Mutations in a minibinder against a putative pre-16S rRNA nuclease

The target is a putative pre-16S rRNA nuclease from Actinomycetota.

Target sequence: MALDYGRARTGVAISDPTGTIARPLDVVAGTDIARIVQLIDEHGVERVVVGLPLTLAGRHGEQARETETFMAKLAAATSVPVVAFDERFTTNLAARSGGSAADEDARAAAHLLSGYLTWTSAGA

Starting minibinder: SEIARLRRLLRRFTMLIKQVRRNIEANIIFLGVIKRALRESEGGRAARRIRQNIKNSIRAIAALKRKLAMLKRKYRETARALKRVLA

Predicted starting complex, target first:
Amino acid sequence: MALDYGRARTGVAISDPTGTIARPLDVVAGTDIARIVQLIDEHGVERVVVGLPLTLAGRHGEQARETETFMAKLAAATSVPVVAFDERFTTNLAARSGGSAADEDARAAAHLLSGYLTWTSAGA
Amino acid sequence: SEIARLRRLLRRFTMLIKQVRRNIEANIIFLGVIKRALRESEGGRAARRIRQNIKNSIRAIAALKRKLAMLKRKYRETARALKRVLA
Repeated sequence: MALDYGRARTGVAISDPTGTIARPLDVVAGTDIARIVQLIDEHGVERVVVGLPLTLAGRHGEQARETETFMAKLAAATSVPVVAFDERFTTNLAARSGGSAADEDARAAAHLLSGYLTWTSAGA
Repeated sequence: SEIARLRRLLRRFTMLIKQVRRNIEANIIFLGVIKRALRESEGGRAARRIRQNIKNSIRAIAALKRKLAMLKRKYRETARALKRVLA
């Protein structure tokens, strides 16, 4: 599962059971940790990836601090492994295309997860 | 050509090394965040979950550091092979 945190909404994406193909799953209210934990349980999620844009927001940026607070709340709510991923090597320019804002948020999470899966396999 | 293949591999390993270094940094930041959350926790299930996530994060960072060492070794081996072909 990948989470693309936002103040109003958090995009959610999941991989297939083989961890090969990412797809949009849902959009939740920004800090709705209970709903995220429910999705983790329902889908048998083994790992949660959170985007941490170190080079875009910086460590002093408001979004970076909000993302860190979100990650702390998530770590308190589930023992499923949570990892950070710097997404700046993913192609996220296509995130402007699409239907509703909710669909855009879920697709952004799918792009994050796709980048993570591609990166983990690139060493082979 | 063999030269072109080896140069392409060096560029690929350079990019992968940069990516691993950034992901080590991101996860060290995450670890610091959840360690602070543990100190501020009132105990119970939340603290237990945070302690498990600290263990998971430490293991993830160790795995990334092993991947970094492997990529650096592959880079050096590829660089030596290119030097021999160019000699």

All structures and outcomes here are computed predictions rather than measurements, and real binding may differ.

What does I29→Y, in the binder's first helix, do to the starting design?

Prediction: Predicted affinity stays about the same. Tyrosine keeps the isoleucine's contact with target L52 and adds a hydrogen bond to target E68, while binder E25 loses contact with target L54. The gain and loss may offset each other. The starting sequence remains the working design.

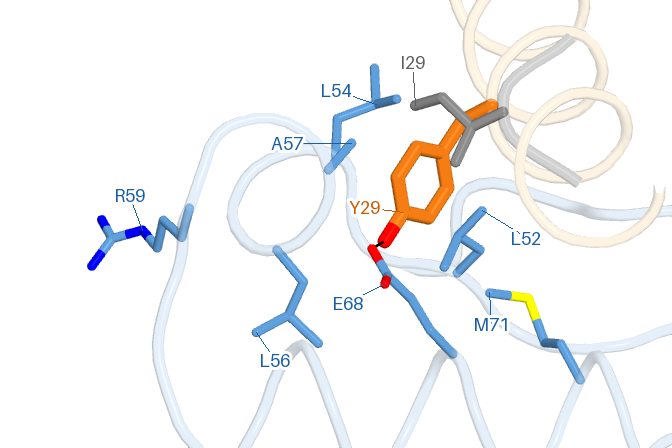
I29→Y near target L52, L54 and E68, with the old side chain in gray, the new one in orange and target residues in blue. The close-ups each come from a single predicted structure, whose polar contacts are dashed; the description keeps to bonds found in a majority of the models.

What happens with V20→T in the first helix and R49→N in the second?

Prediction: Predicted affinity increases, and this mutant becomes the working design. Threonine, similar in size to valine, still rests against target W119 and adds a hydrogen bond to it. The arginine lay along target A76, A77 and T78; the shorter asparagine gives up A77 but hydrogen-bonds to the backbone of A76. Binder K67 also gains a hydrogen bond to the backbone of target A122. These bonds plausibly explain the gain, though neither mutation can be credited alone.

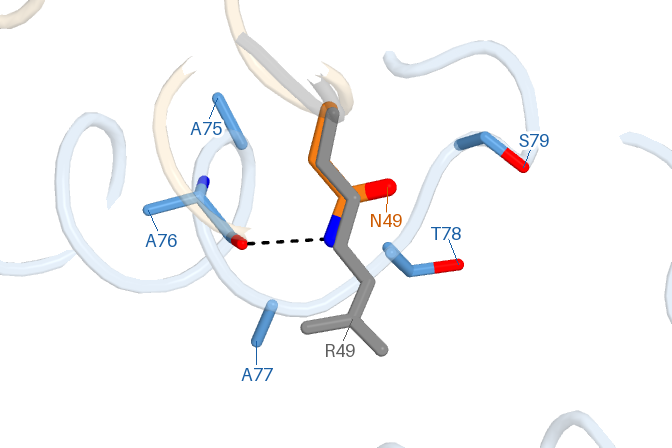
R49→N beside target residues A75 to S79.

How does the working design respond to N23→E, I29→A and N49→D?

Prediction: Predicted affinity decreases sharply, so the mutant is set aside. E23 still meets target F85 but lacks the asparagine's contact with W119 and its hydrogen bond to the D86 backbone. D49 loses the bond to the backbone of target A76, and A29 leaves target A57 and only grazes L52. Binder T20 and E25 also lose contacts, although L16 and Q19 gain some. Unlike asparagine, a charged carboxylate cannot donate a hydrogen bond to a backbone carbonyl, which may explain part of this combined loss.

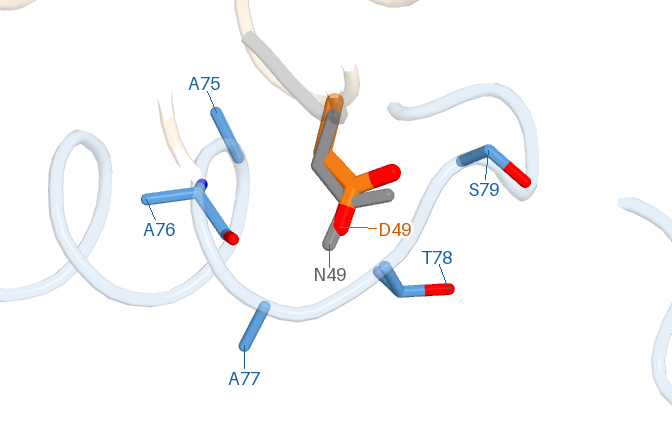
N49→D with target A76, T78 and their neighbors.

What follows from Q19→M and R39→D in the first helix, with R45→K in the second?

Prediction: There is little change in predicted affinity, and none of the mutations is kept. Methionine lies against target F85, F89 and W119 just as glutamine does, suggesting that this aromatic patch accepts either flexible side chain. Binder position 39 has no lasting contact before or after, and position 45 only brushes target A76.

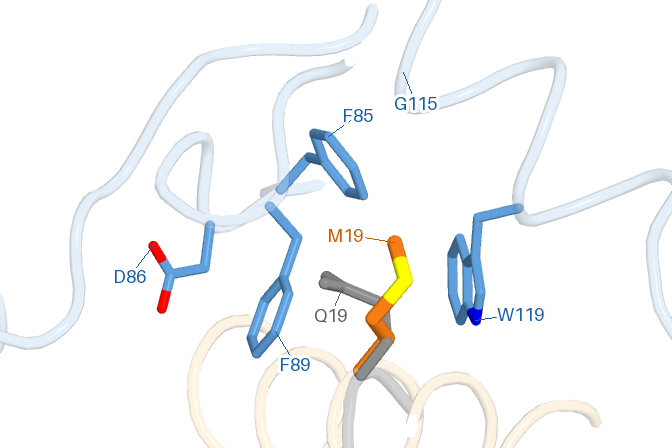
Q19→M among target F85, F89 and W119.

What if the second helix carries I50→F, N53→I and L71→S?

Prediction: The result is a large decrease in predicted affinity, and the working design stands. Binder N53 hydrogen-bonds to the backbone of target A75 and T78, where a helix gives way to a loop. Isoleucine touches target A75 and V82, but its side chain cannot make such bonds. F50 adds contact with target A75, S71 loses a faint contact with G123, and binder Q52 leaves target S79. The missing hydrogen bonds are a likely cause, though N53→I is not tested alone.

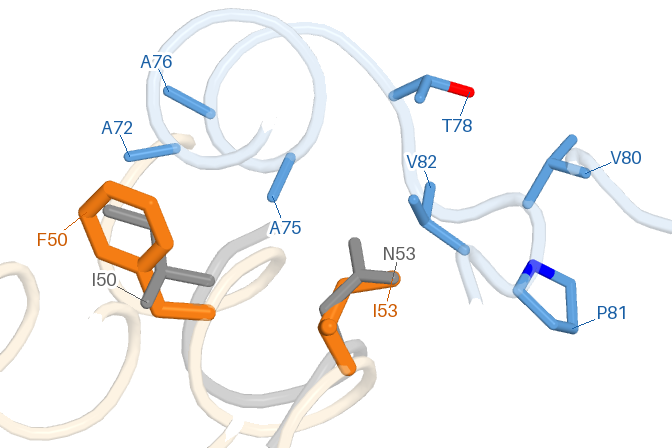
N53→I and I50→F near target A75, A76, T78 and V82.

Does Q52→S, in the second helix, make a difference?

Prediction: Predicted affinity holds steady, and glutamine is retained. It rests against target S79, which the shorter serine hardly reaches, so this loop contact seems to contribute little.

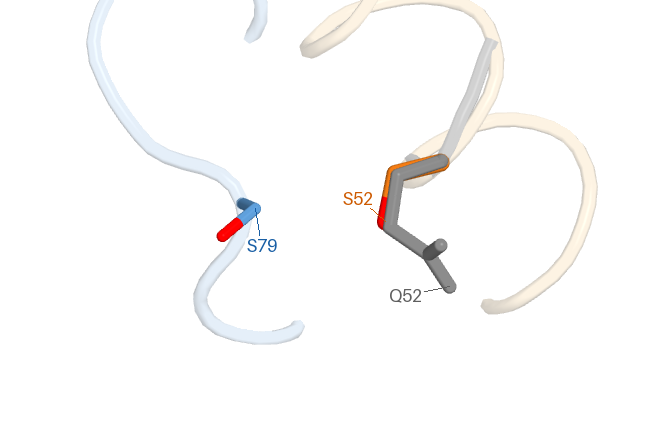
Q52→S next to target S79.

What comes of F30→L in the first helix, with I50→L and A60→T in the second?

Prediction: Together they increase predicted affinity, and all are carried forward. L30 keeps the phenylalanine's contacts with target M71 and V82 and also reaches V83 and A84 on the target's strand. T60 settles against target V83, which alanine scarcely reached, and L50 meets target A75 as well as A76. A closer fit to this nonpolar surface is a reasonable explanation, but each mutation's share is unknown.

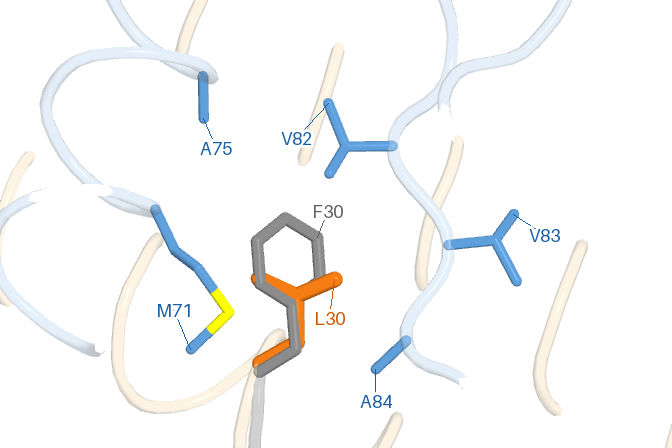
F30→L facing target M71, V82, V83 and A84.

What is the effect of reversing a charge in the first helix with R36→E?

Prediction: Predicted affinity is essentially unchanged. Neither side chain has a lasting contact with the target, which probably makes the charge here unimportant. The working design keeps R36.

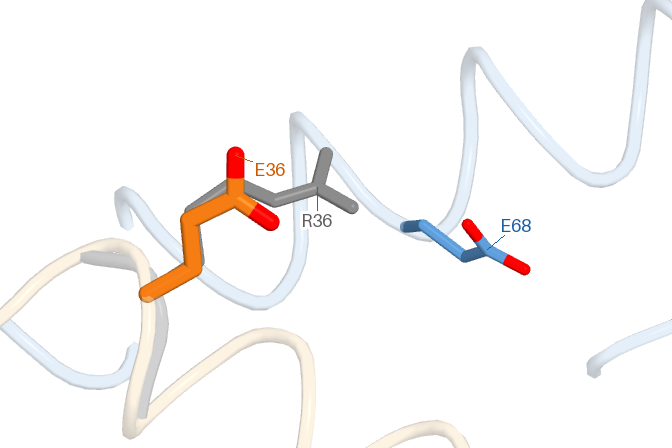
R36→E shown with target E68.

How does L50→E fare in the second helix?

Prediction: It leaves predicted affinity about level and is not adopted. Leucine touches target A75 and A76, while glutamate touches only A76. Since a charged residue does about as well, the additional nonpolar contact appears dispensable.

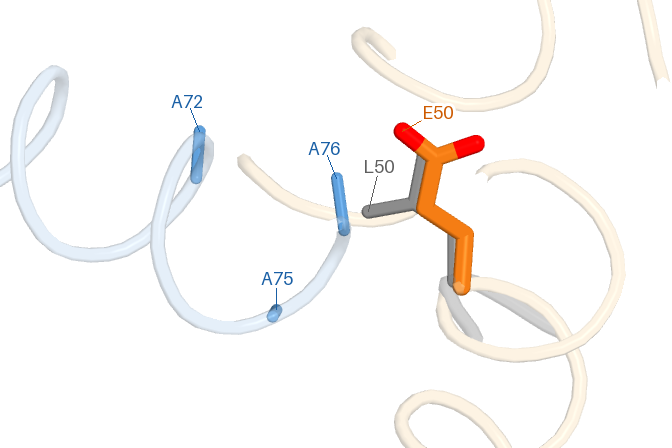
L50→E beside target A72, A75 and A76.

What about adding positive charge to both helices with E25→R and N49→K?

Prediction: No clear shift in predicted affinity results, so neither is kept. R25 loses the glutamate's contact with target L54. K49 hydrogen-bonds to the backbone of target A77 where asparagine bonded to A76. Lysine is also a donor, so one bond may stand in for the other.

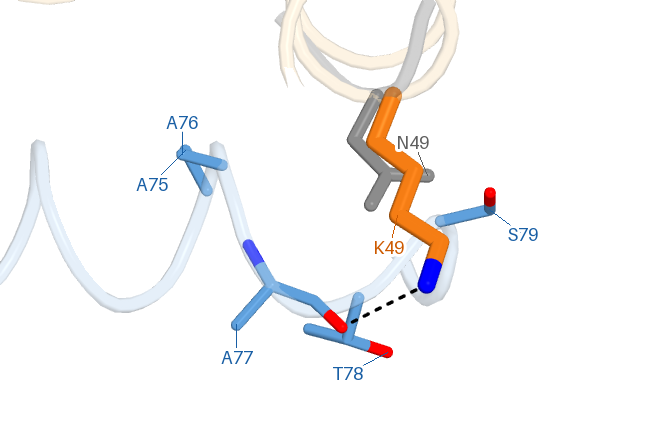
N49→K alongside target A76, A77 and T78.

What happens when L30→Y and R36→Y put tyrosines in the first helix?

Prediction: The mutant roughly matches the working design in predicted affinity and does not replace it. Y30 keeps target M71 and V82 but trades V83 and A84 for A75, while position 36 still has no stable partner. Binder I29, V33 and I34 lose contact with target L52, A72 and A75, respectively. The contacts do not explain why these losses cost so little.

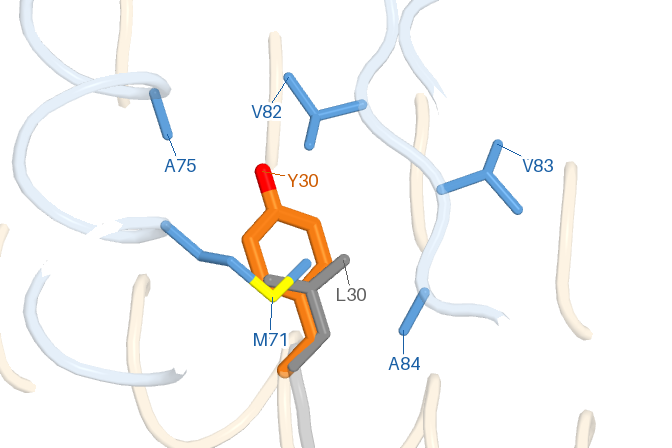
L30→Y among target M71, A75 and V82.

Do E25→K in the first helix and T60→V and V85→L in the second change anything?

Prediction: Predicted affinity remains much the same, and the mutations are dropped. K25 touches target L54 as glutamate does, and binder position 85 stays out of lasting contact. V60 meets target V83 just as the similarly shaped threonine does, suggesting that the hydroxyl is not needed there.

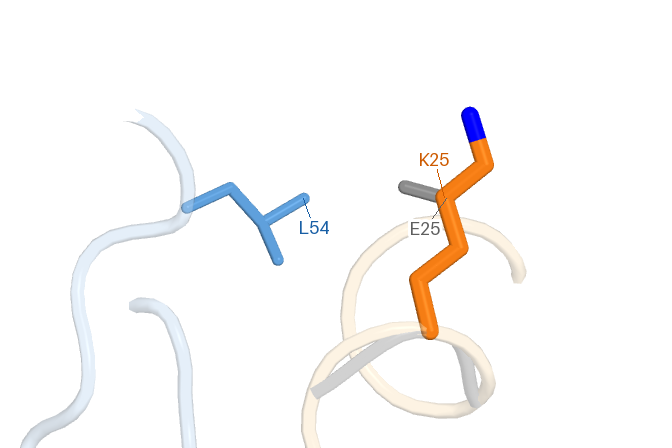
E25→K next to target L54.

What does R12→E do, early in the first helix?

Prediction: It has no appreciable effect on predicted affinity, and R12 stays. Arginine only skims target A122 and glutamate makes no persistent contact, so there is probably little to lose.

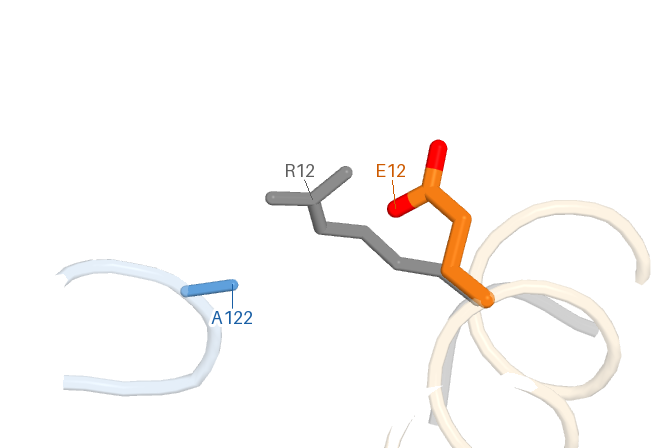
R12→E shown with target A122.

What results from enlarging a second-helix side chain with A46→L?

Prediction: Predicted affinity is about the same, and alanine is retained. Leucine rests against target A76, which alanine hardly reaches. Binder N49 and L50 already touch that residue, so covering it further may add little.

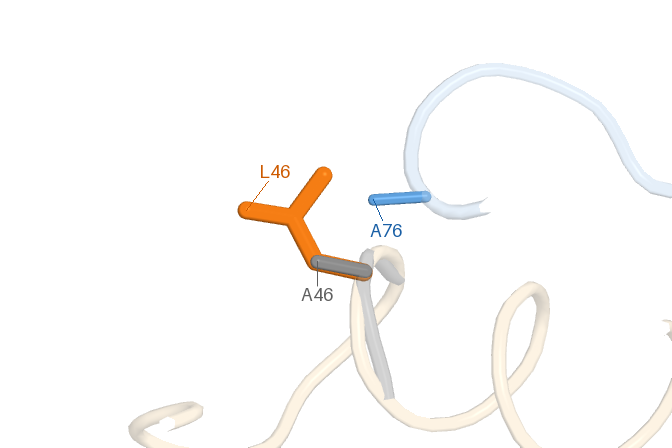
A46→L beside target A76.

How does swapping isomers with L64→I, in the second helix, turn out?

Prediction: Predicted affinity increases, making this mutant the working design. Both side chains lie against target W119, so the contacts alone do not explain the gain, although it belongs to this one mutation. Isoleucine branches closer to the backbone and may fit the tryptophan ring more snugly.

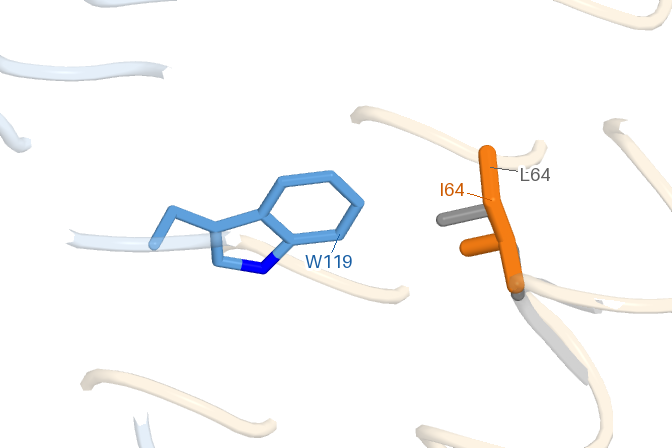
L64→I against target W119.

What if N27→L in the first helix accompanies A46→L?

Prediction: This pair decreases predicted affinity and is not kept. Binder N27 touches target A84 and hydrogen-bonds to its backbone, whereas leucine loses both interactions and meets target V83. Binder T60 and M15 lose contact with target V83 and F89, although binder N53 gains a bond to the V82 backbone. L46 again touches target A76. Since A46→L alone was neutral in the previous working design, N27→L is the likelier cause, probably through its lost hydrogen bond.

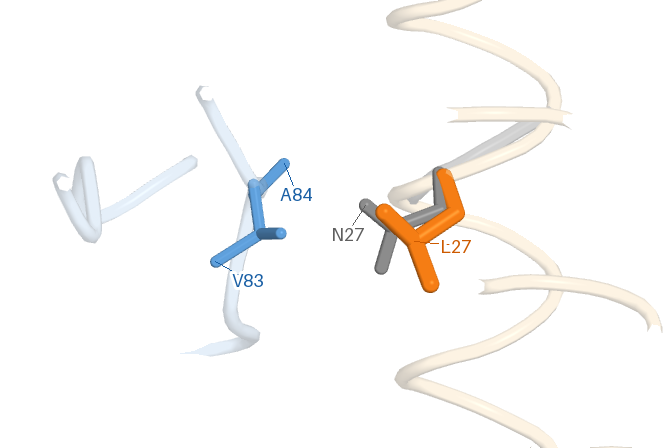
N27→L beside target V83 and A84.

What do Q19→M and N49→K do when paired?

Prediction: Predicted affinity shows no real change, and the working design stays. M19 keeps the glutamine's contact with target W119 but not F89, and K49 again moves the backbone hydrogen bond from target A76 to A77. Binder M15 also leaves target F89, while binder I29 replaces E25 against target L54. Both substitutions seem tolerated, as they were in other combinations.

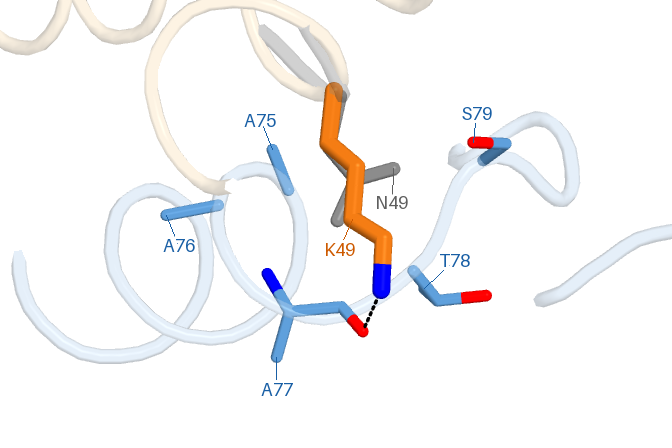
N49→K near target residues A75 to S79.

The best design overall carries V20→T, F30→L, R49→N, I50→L, A60→T and L64→I. Its predicted affinity is far higher than that of the starting design, and its interface is modelled with confidence.

Final sequence: SEIARLRRLLRRFTMLIKQTRRNIEANIILLGVIKRALRESEGGRAARNLRQNIKNSIRTIAAIKRKLAMLKRKYRETARALKRVLA

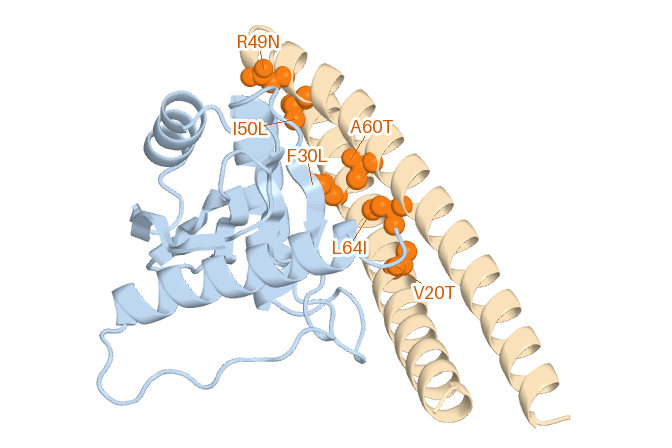
The whole final complex, with the target in pale blue, the binder in pale orange and side chains that differ from the start as orange spheres.

What does this target want from a binder?

The predictions favor side chains that hydrogen-bond to the target's exposed backbone. Binder N23 reaches target D86, N27 reaches A84, and N53 reaches A75 and T78. At binder position 49, asparagine and lysine each make a backbone bond and perform similarly.

They also favor a close fit around target W119 and the strand from V82 to A84. Against the tryptophan, isoleucine is preferred to leucine at binder position 64, and T20 offers a small side chain that can hydrogen-bond. Along the strand, binder L30 and T60 belong to a favorable combination, though tyrosine at 30 and valine at 60 are tolerated.

The changes to avoid, on these predictions, are nonpolar replacements for binder N27 or N53 and acidic ones for N23 or N49, with the caution that each was tried only alongside other mutations. Reversing the charge at binder positions 12, 25, 36 or 39, enlarging position 46 or shortening position 52 makes little difference to predicted affinity.